# Nanobody variants against a GAF domain-containing protein

Target, a GAF domain-containing protein from Phyllobacteriaceae: MTMKLSGHDVDLDEPATVYEDRFTPGLFFSHLSQAIRYVACIPIGKQSGSVSIVSQSGLQFGVAEINVLHDHLLRSRAAKANPTAF

Starting nanobody, numbered sequentially along its chain: EVQLVESGGGLVRAGGSLRLSCAASLRDPDDIILKMGWFRQDPGKEREFVAAIITIVGRTSYPDSVKGRFTISKDNARNAVYLQMNNLKPEDTAVYYCAVLGGAYPREEDVEYWGQGTQVTVSS

The predicted pose of the binder on its target:
């Protein structure tokens, strides 16, 4: 699944790595969508403020981009779970 | 899709202990369980957060009402989570629900999947 963000095509199915801060080793996910969902599960008070996701294709996402992508994922899951709801 | 099955509820005297179990089964191979937790509910009230765990890193959270008495854990070999409840009080009496969570804060509206519930009754 792809979408456009900041002029880039974003492939939500490609692998990606989450960096919770610059001192923590990256946490690998088979799909960028999983990495985005993982970051959404971290309480704001425990995030470093420098959390990022790096996709296999080399795109880098900060908090603002992650929030936009997560909102997209939530809408896509709601539509799939409830196809008659429009 | 995820199915959640709770067990371990029952009747116990105040000061006693119970261990709840929740077995998760995944249908979609692309689904992963990132956060699980427990909520409890008295009849006619909203569900109250009890415990959560971020499954990959093992980070836990609890409200003050149960902190120090309740412990959530995960058994990777069994694809299960547990709630150890110690020093139980009559006010802990409730139906306890296992949940898959999708958000940073443990809100009922952010639960993706619920279990069926298991009754815990604490007699004084």
């Amino acid at each position: 699944m792809t979408m456009k963000l900041s002029g880039h095509d974003v492939d939500l199915d490609e692998p990606a790595t989450v960096y919770e801060d610059r001192f923590t080793p990256g946490l690998f996910f088979s799909h960028l969508s999983q990495a985005i969902r993982y970051v959404a599960c971290i309480p704001i008070g425990k995030q470093s403020g420098s959390v990022s996701i790096v996709s296999q294709s080399g795109l880098q996402f900060g908090v603002a981009e992650i929030n936009v992508l997560h909102d997209h994922l939530l809408r896509s899951r709601a539509a799939k779970a409830n196809p008659t709801a429009f | 899709e995820v199915q959640l099955v709770e067990s371990g509820g029952g009747l116990v005297r105040a000061g006693g202990s119970l261990r709840l179990s929740c077995a998760a089964s995944l249908r979609d191979p692309d689904d992963i369980i990132l956060k699980m937790g427990w909520f409890r509910q008295d009849p006619g009230k909203e569900r109250e957060f009890v415990a959560a765990i971020i499954t990959i890193v093992g980070r836990t959270s609890y409200p003050d009402s149960v902190k120090g008495r309740f412990t959530i854990s995960k058994d990777n070999a069994r694809n299960a989570v547990y709630l150890q409840m110690n020093n139980l009080k009559p006010e802990d009496t409730a139906v306890y629900y296992c949940a898959v969570l999708g958000g940073a804060y443990p809100r009922e509206e952010d639960v993706e999947y619920w279990g069926q519930g298991t009754q815990v009754t604490v007699s004084s």

All structures and binding effects described here were predicted by computer, and none was measured.

## The binder's loops around target Cys41

The first variant was Lys35Leu + Gly103His. In the binder's CDR1, Lys35 rested against target Cys41 and hydrogen-bonded to its backbone, while Gly103 in CDR3 grazed target Ala40 and Cys41. Predicted affinity fell sharply, and the starting design remained the running best. No reliable complex emerged. Leucine cannot donate lysine's side-chain hydrogen bond, which may have mattered.

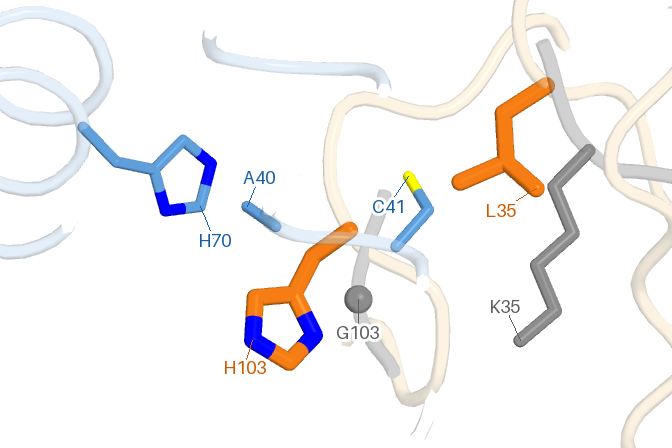
Lys35Leu + Gly103His near target Ala40, Cys41 and His70, with old side chains gray, new ones orange and target residues blue. Here and below, any dashes link polar atoms that lie close in one sampled model; only those that persist from model to model count as bonds in the text.

Asp30Glu + Leu101Phe + Ala104Val enlarged three binder residues. The backbones of Asp30 and Ala104 hydrogen-bonded to target Gln34 and Ala40, respectively, and Leu101 brushed target Cys41. The variant scored far below the running best, with its placement uncertain. Branched valine may have crowded the close backbone pairing at 104.

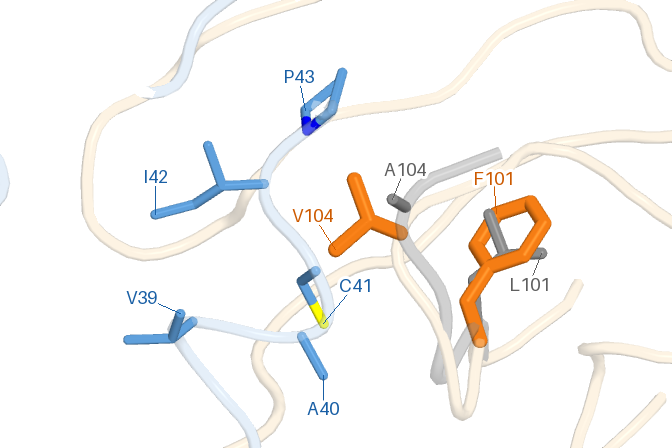
Ala104Val and Leu101Phe, overlaid on the earlier design's pose, beside target Val39 through Pro43.

Asp30Ser + Gly102Phe changed the residue bonded to target Gln34 and a CDR3 glycine skimming target Ala40 and Cys41. Computed binding held about level, and neither change was kept. Phe102 reached target Leu74 and binder Ala104 met target Ile44, but Ser30 only grazed target Gln34. New hydrophobic contact may have offset the lost hydrogen bond.

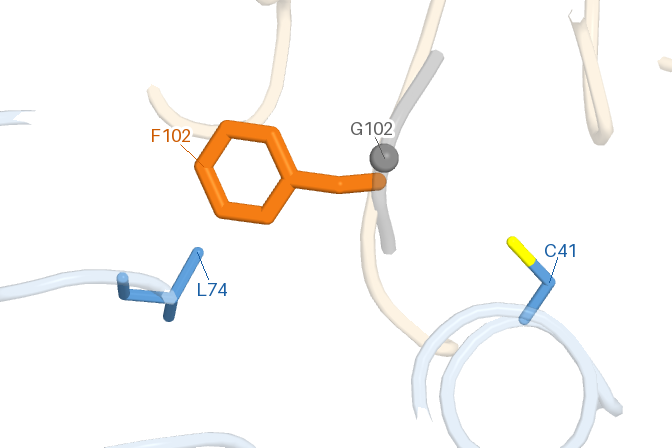
Gly102Phe with target Cys41 and Leu74.

Lys35Thr + Glu108Ala shortened the lysine lying against target Cys41 and a CDR3 glutamate with no lasting target contact. It ranked far worse and yielded no dependable pose. Since only Lys35 had engaged the target, losing its long reach was the likelier cause.

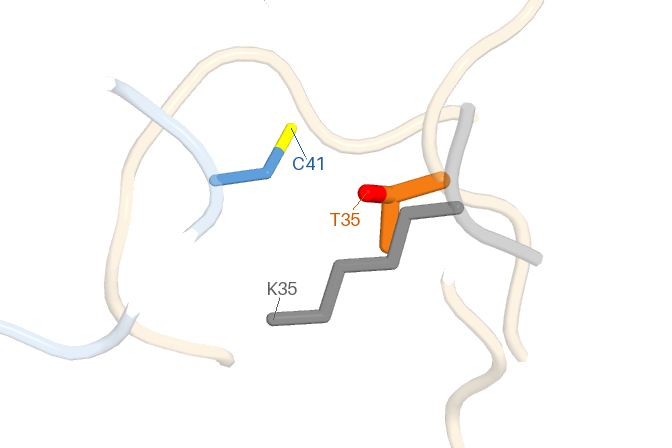
Lys35Thr beside target Cys41.

Gly103Val + Tyr105Leu altered CDR3, where Gly103 lightly touched target Ala40 and Cys41. Binder Tyr105 lay against target Pro43 and Ile44 and hydrogen-bonded to the latter's backbone. The pair underperformed badly in silico, leaving the binding mode unresolved. Leucine lacks tyrosine's hydroxyl, and valine restricts a backbone far more than glycine, so either could have unsettled the loop.

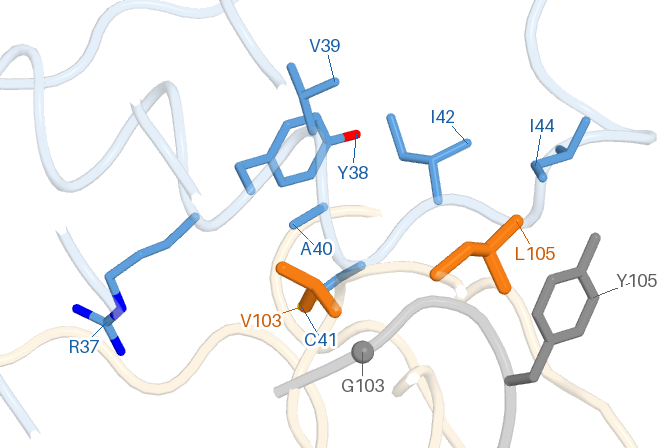
Tyr105Leu + Gly103Val, superimposed on the earlier design's pose, with target Arg37 through Ile42 and Ile44.

## Contacts near target Phe29 and Ile44

In Ile32Asp + Thr60Asp + Tyr105Phe, the CDR1 isoleucine had nestled against target Phe29 and Gln34, its backbone bonded to target Arg37. Binder Thr60 had no regular partner, and Tyr105 held target Pro43 and Ile44. Computed binding went down steeply, and the complex could not be modelled with confidence. A charged aspartate probably suited the partly hydrophobic site at 32 poorly.

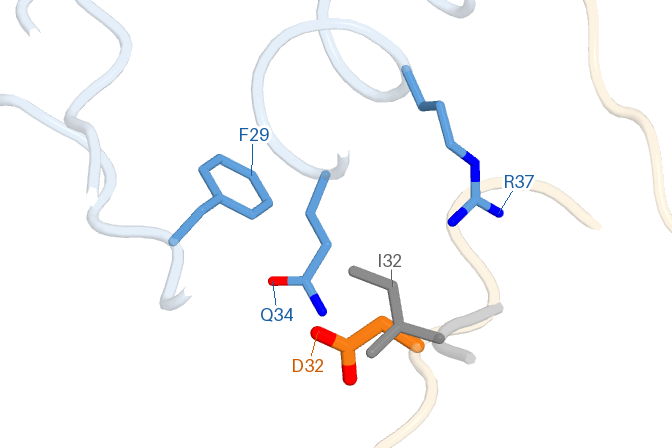
Ile32Asp, laid over the earlier design's pose, near target Phe29, Gln34 and Arg37.

Asp30Gln + Ile32Ser + Tyr105Phe changed two binder contacts with target Gln34 and again removed the hydroxyl beside target Ile44. This variant ranked far worse, with no settled pose. Serine offers little of isoleucine's packing surface, but the effect at 32 could not be separated from the shared Tyr105Phe.

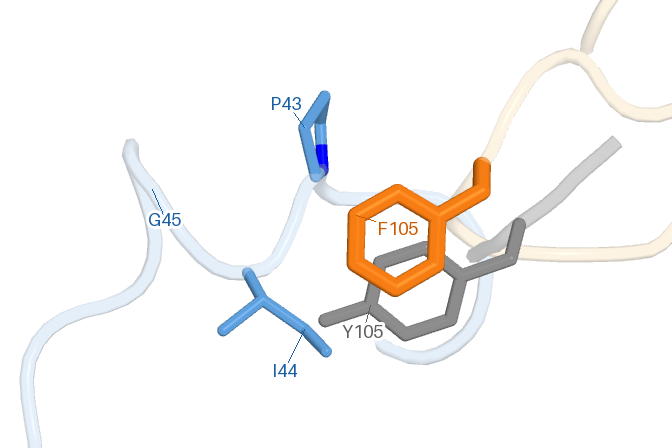
Tyr105Phe alongside target Pro43, Ile44 and Gly45.

Ile56Asn + Tyr105Arg replaced the CDR2 residue resting on target Leu27 and Phe29, together with the tyrosine at target Pro43 and Ile44. Predicted affinity fell a long way, and no trustworthy arrangement was found. Short, polar asparagine may have been unable to cover the target's hydrophobic strand residues.

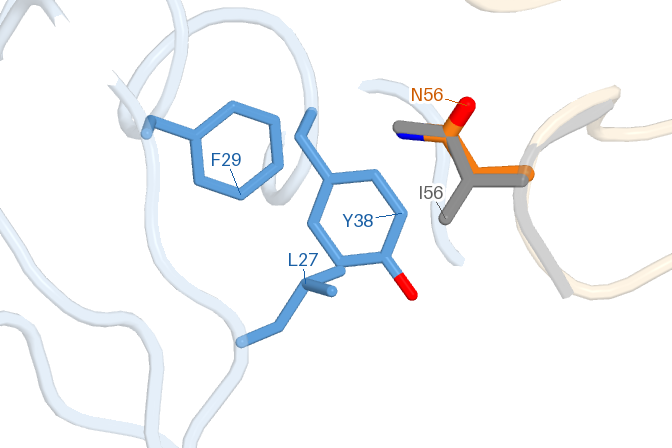
Ile56Asn with target Leu27, Phe29 and Tyr38.

Ile56Leu + Arg59Val + Gly102Val involved that same strand contact, a CDR2 salt bridge to target Glu20, and the glycine near target Ala40 and Cys41. The variant scored below the running best, and its docking was uncertain. Valine cannot pair with a carboxylate, so the missing salt bridge was a plausible cost.

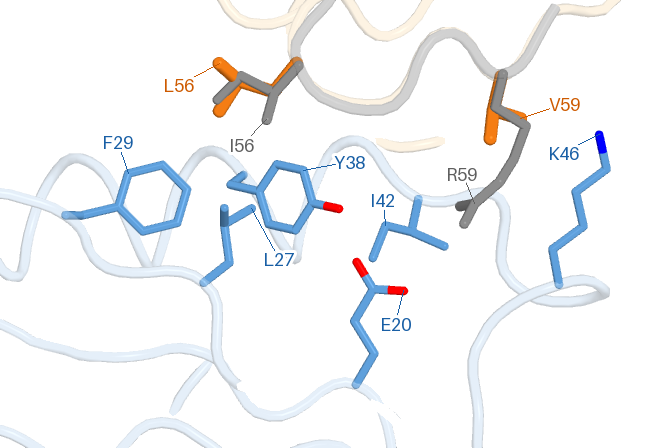
Ile56Leu and Arg59Val among target Glu20, Leu27, Phe29, Tyr38, Ile42 and Lys46.

Asp31Gly + Lys35Thr + Tyr105His changed a CDR1 aspartate without a stable partner and the residues hydrogen-bonded to target Cys41 and Ile44. It ranked far worse than the starting design, still the running best, and gave no credible complex. Another loss involving Lys35 strengthened the suspicion that this lysine mattered.

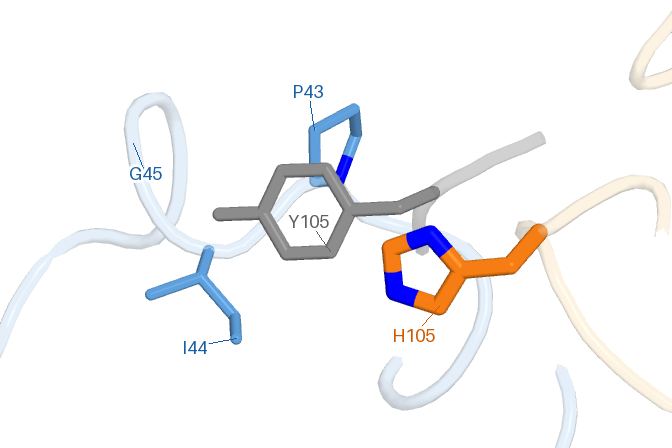
Tyr105His next to target Pro43, Ile44 and Gly45.

## CDR3 and the target's helices

Asp30Tyr + Gly103Phe put aromatic rings at the binder position bonded to target Gln34 and the one grazing target Ala40 and Cys41. Computed binding dropped heavily. With no reliable pose, there were no contacts to explain the result.

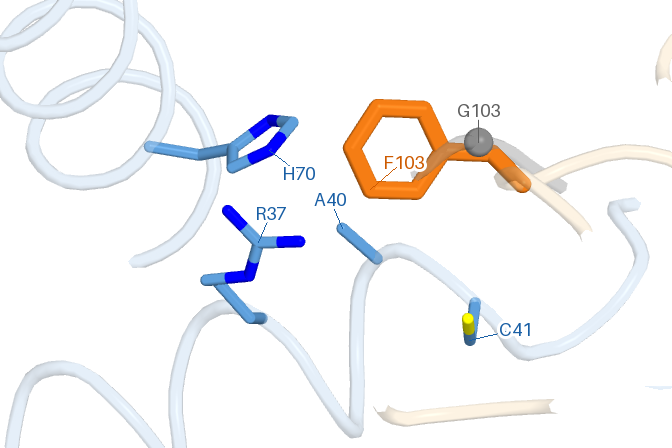
Gly103Phe near target Arg37, Ala40, Cys41 and His70.

Gly102Thr + Gly103His replaced both CDR3 glycines, each only lightly touching target Ala40 and Cys41. Predicted affinity rose sharply, and this variant became the running best. Thr102 leaned against target Leu74 and hydrogen-bonded through its backbone to target His70, which His103 also contacted. Elsewhere, binder Asp31 gained a salt bridge to target Arg77, and Ile54 met target Ile42.

The pair probably filled unused space along the helix and made the loop less flexible. Neither change was tested alone, but His103 had also appeared in the much lower-ranked Lys35Leu variant, suggesting that its value depended on the residues around it.

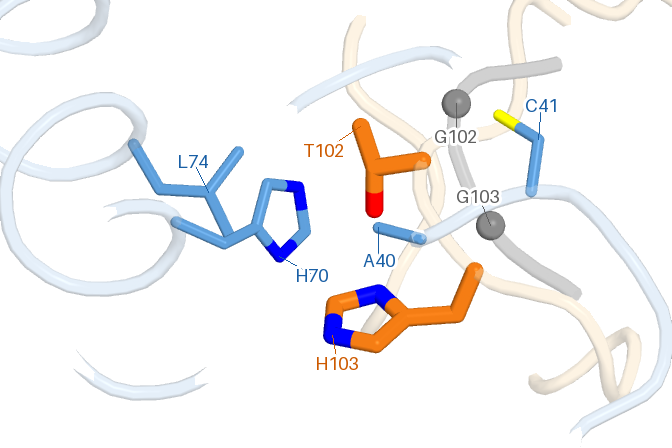
Gly102Thr + Gly103His with target Ala40, Cys41, His70 and Leu74.

Asp31Trp + Thr102Ile + Glu112Tyr was built on this design. Binder Asp31 now formed salt bridges with target Arg37 and Arg77, Glu112 also paired with Arg77, and Thr102 engaged target His70 and Leu74. The variant scored far below the running best and could not be placed with confidence. Removing both acids probably left the target's arginines without charge partners.

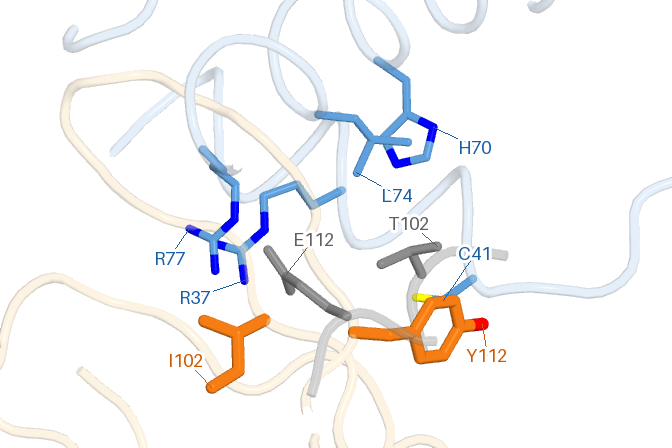
Glu112Tyr and Thr102Ile, overlaid on the earlier design's pose, near target Arg37, Cys41, His70, Leu74 and Arg77.

## The loops around target Arg37 and Tyr38

Leu34Arg + Ile54Tyr changed two aliphatic binder residues resting on target Tyr38. Leu34 also touched target Arg37, and Ile54 target Ile42. It underperformed by a wide margin in silico, without a well-defined complex. Arginine at 34 may have repelled target Arg37, or the larger tyrosine may not have fitted.

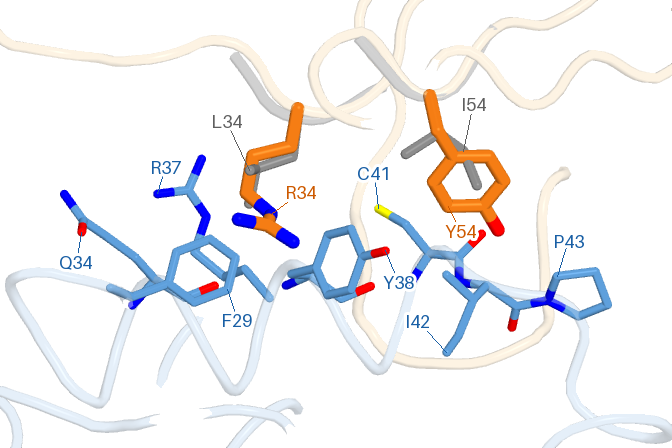
Leu34Arg + Ile54Tyr, superimposed on the earlier design's pose, around target Arg37, Tyr38, Cys41 and Ile42.

Asp30Phe + Tyr105Asp came next. In the running best, binder Asp30 only brushed target Gln34, and Tyr105 no longer held the target consistently. The variant ranked about the same and was not adopted. Phe30 likewise skimmed target Gln34 and Asp105 found no lasting partner, suggesting that both positions had become peripheral.

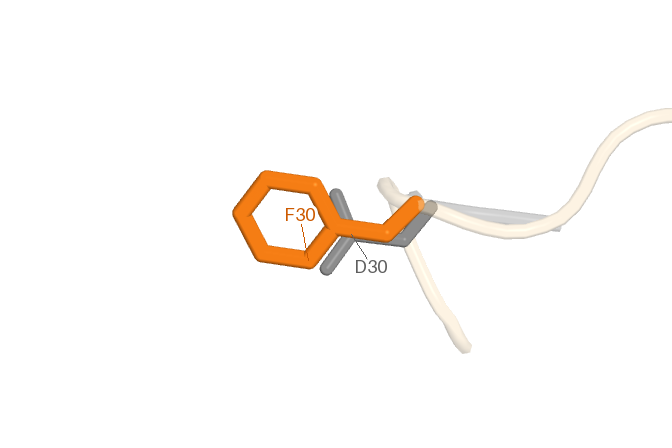
Asp30Phe, with no target residue near enough to be drawn.

Ile32Phe + Arg59Tyr + Tyr105Phe changed the binder's contact with target Gln34 and Arg37, its salt bridge to target Glu20, and the disengaged tyrosine. Computed binding went down markedly.

Phe32 kept isoleucine's contacts, and Tyr59 hydrogen-bonded to target Glu20 while touching Pro43 and Lys46. Binder Phe105 and Ala104 met target Ile44, and Ile54 and Ile56 reached target Cys41 and Tyr38, respectively. However, binder Ala104 lost target Ile42, and Asp31 lost its bridge to target Arg37. The added packing apparently did not make up for two lost charge pairs.

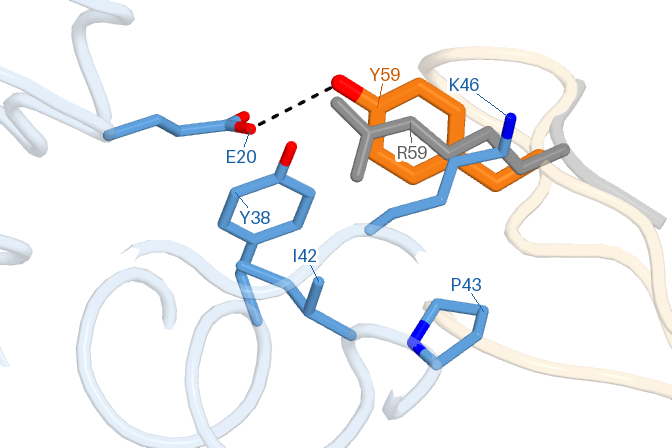
Arg59Tyr with target Glu20, Tyr38, Ile42, Pro43 and Lys46.

In Leu34Ile + Ile56Arg + Tyr105Glu, the binder's leucine had lain against target Arg37 and Tyr38, its isoleucine against target Phe29, and its tyrosine had no consistent contact. The variant scored above the running best and replaced it, carrying all three changes forward.

Ile34 kept both contacts and added target Cys41. Arg56 traded target Phe29 for Leu27 and hydrogen-bonded to the backbone of Phe28. Glu105 stayed unengaged, and binder Ala104 lost target Ile42. Unlike the earlier asparagine and leucine, arginine may have combined enough length for packing with a polar tip for the strand's backbone, though no variant isolated its contribution.

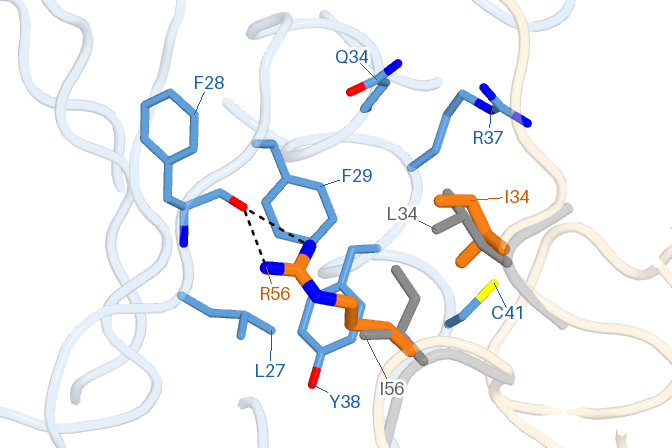
Leu34Ile and Ile56Arg near target Leu27, Phe28, Phe29, Arg37, Tyr38 and Cys41.

Ile32Asp + Thr102Gly + Glu105Tyr changed the binder residue at target Gln34 and Arg37, the threonine at target His70 and Leu74, and the free glutamate. Predicted affinity fell steeply. Tyr105 regained target Ile44, but Gly102 merely grazed target Ala40, Cys41 and His70. Asp32 still touched target Gln34 but lost the backbone bond to Arg37. Binder Asp31 lost both salt bridges, and Val57 left target Tyr38. The changes at 32 and 102 probably loosened the interface beyond their own sites.

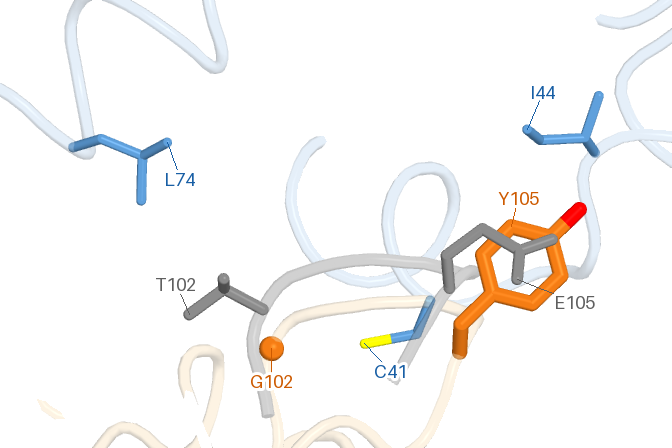
Thr102Gly and Glu105Tyr with target Cys41, Ile44 and Leu74.

## What the target wants from a binder

The best design overall carried Leu34Ile + Ile56Arg + Gly102Thr + Gly103His + Tyr105Glu. It ranked far better than the start, with a confidently predicted interface.

Its sequence: EVQLVESGGGLVRAGGSLRLSCAASLRDPDDIIIKMGWFRQDPGKEREFVAAIITRVGRTSYPDSVKGRFTISKDNARNAVYLQMNNLKPEDTAVYYCAVLTHAEPREEDVEYWGQGTQVTVSS

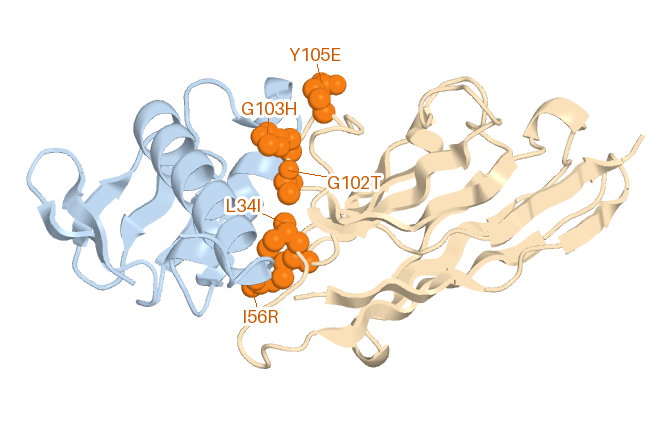
The final complex, with the target pale blue, the binder pale orange and side chains differing from the start as orange spheres.

The predictions favored aliphatic side chains at binder positions 32, 34, 54 and 57, covering the target helix around Gln34, Arg37 and Tyr38, with Lys35 against target Cys41. In CDR3, they favored Thr102 and His103 together against target His70 and Leu74, and a small Ala104 pairing its backbone with target Ala40.

They also favored complementary charges: binder Asp31 and Glu112 for target Arg77, Asp31 for target Arg37 as well, and binder Arg59 for target Glu20. A long hydrogen-bond donor, Arg56, suited the target strand at Leu27 and Phe28. Binder positions 30 and 105 appeared tolerant once Thr102 and His103 were present.

Most of this evidence came from combined changes. Within that limit, the predictions argued against replacing binder Lys35 or Ile32, removing the salt bridges, placing a positive charge at 34 or a large ring at 54, and returning 102 to glycine.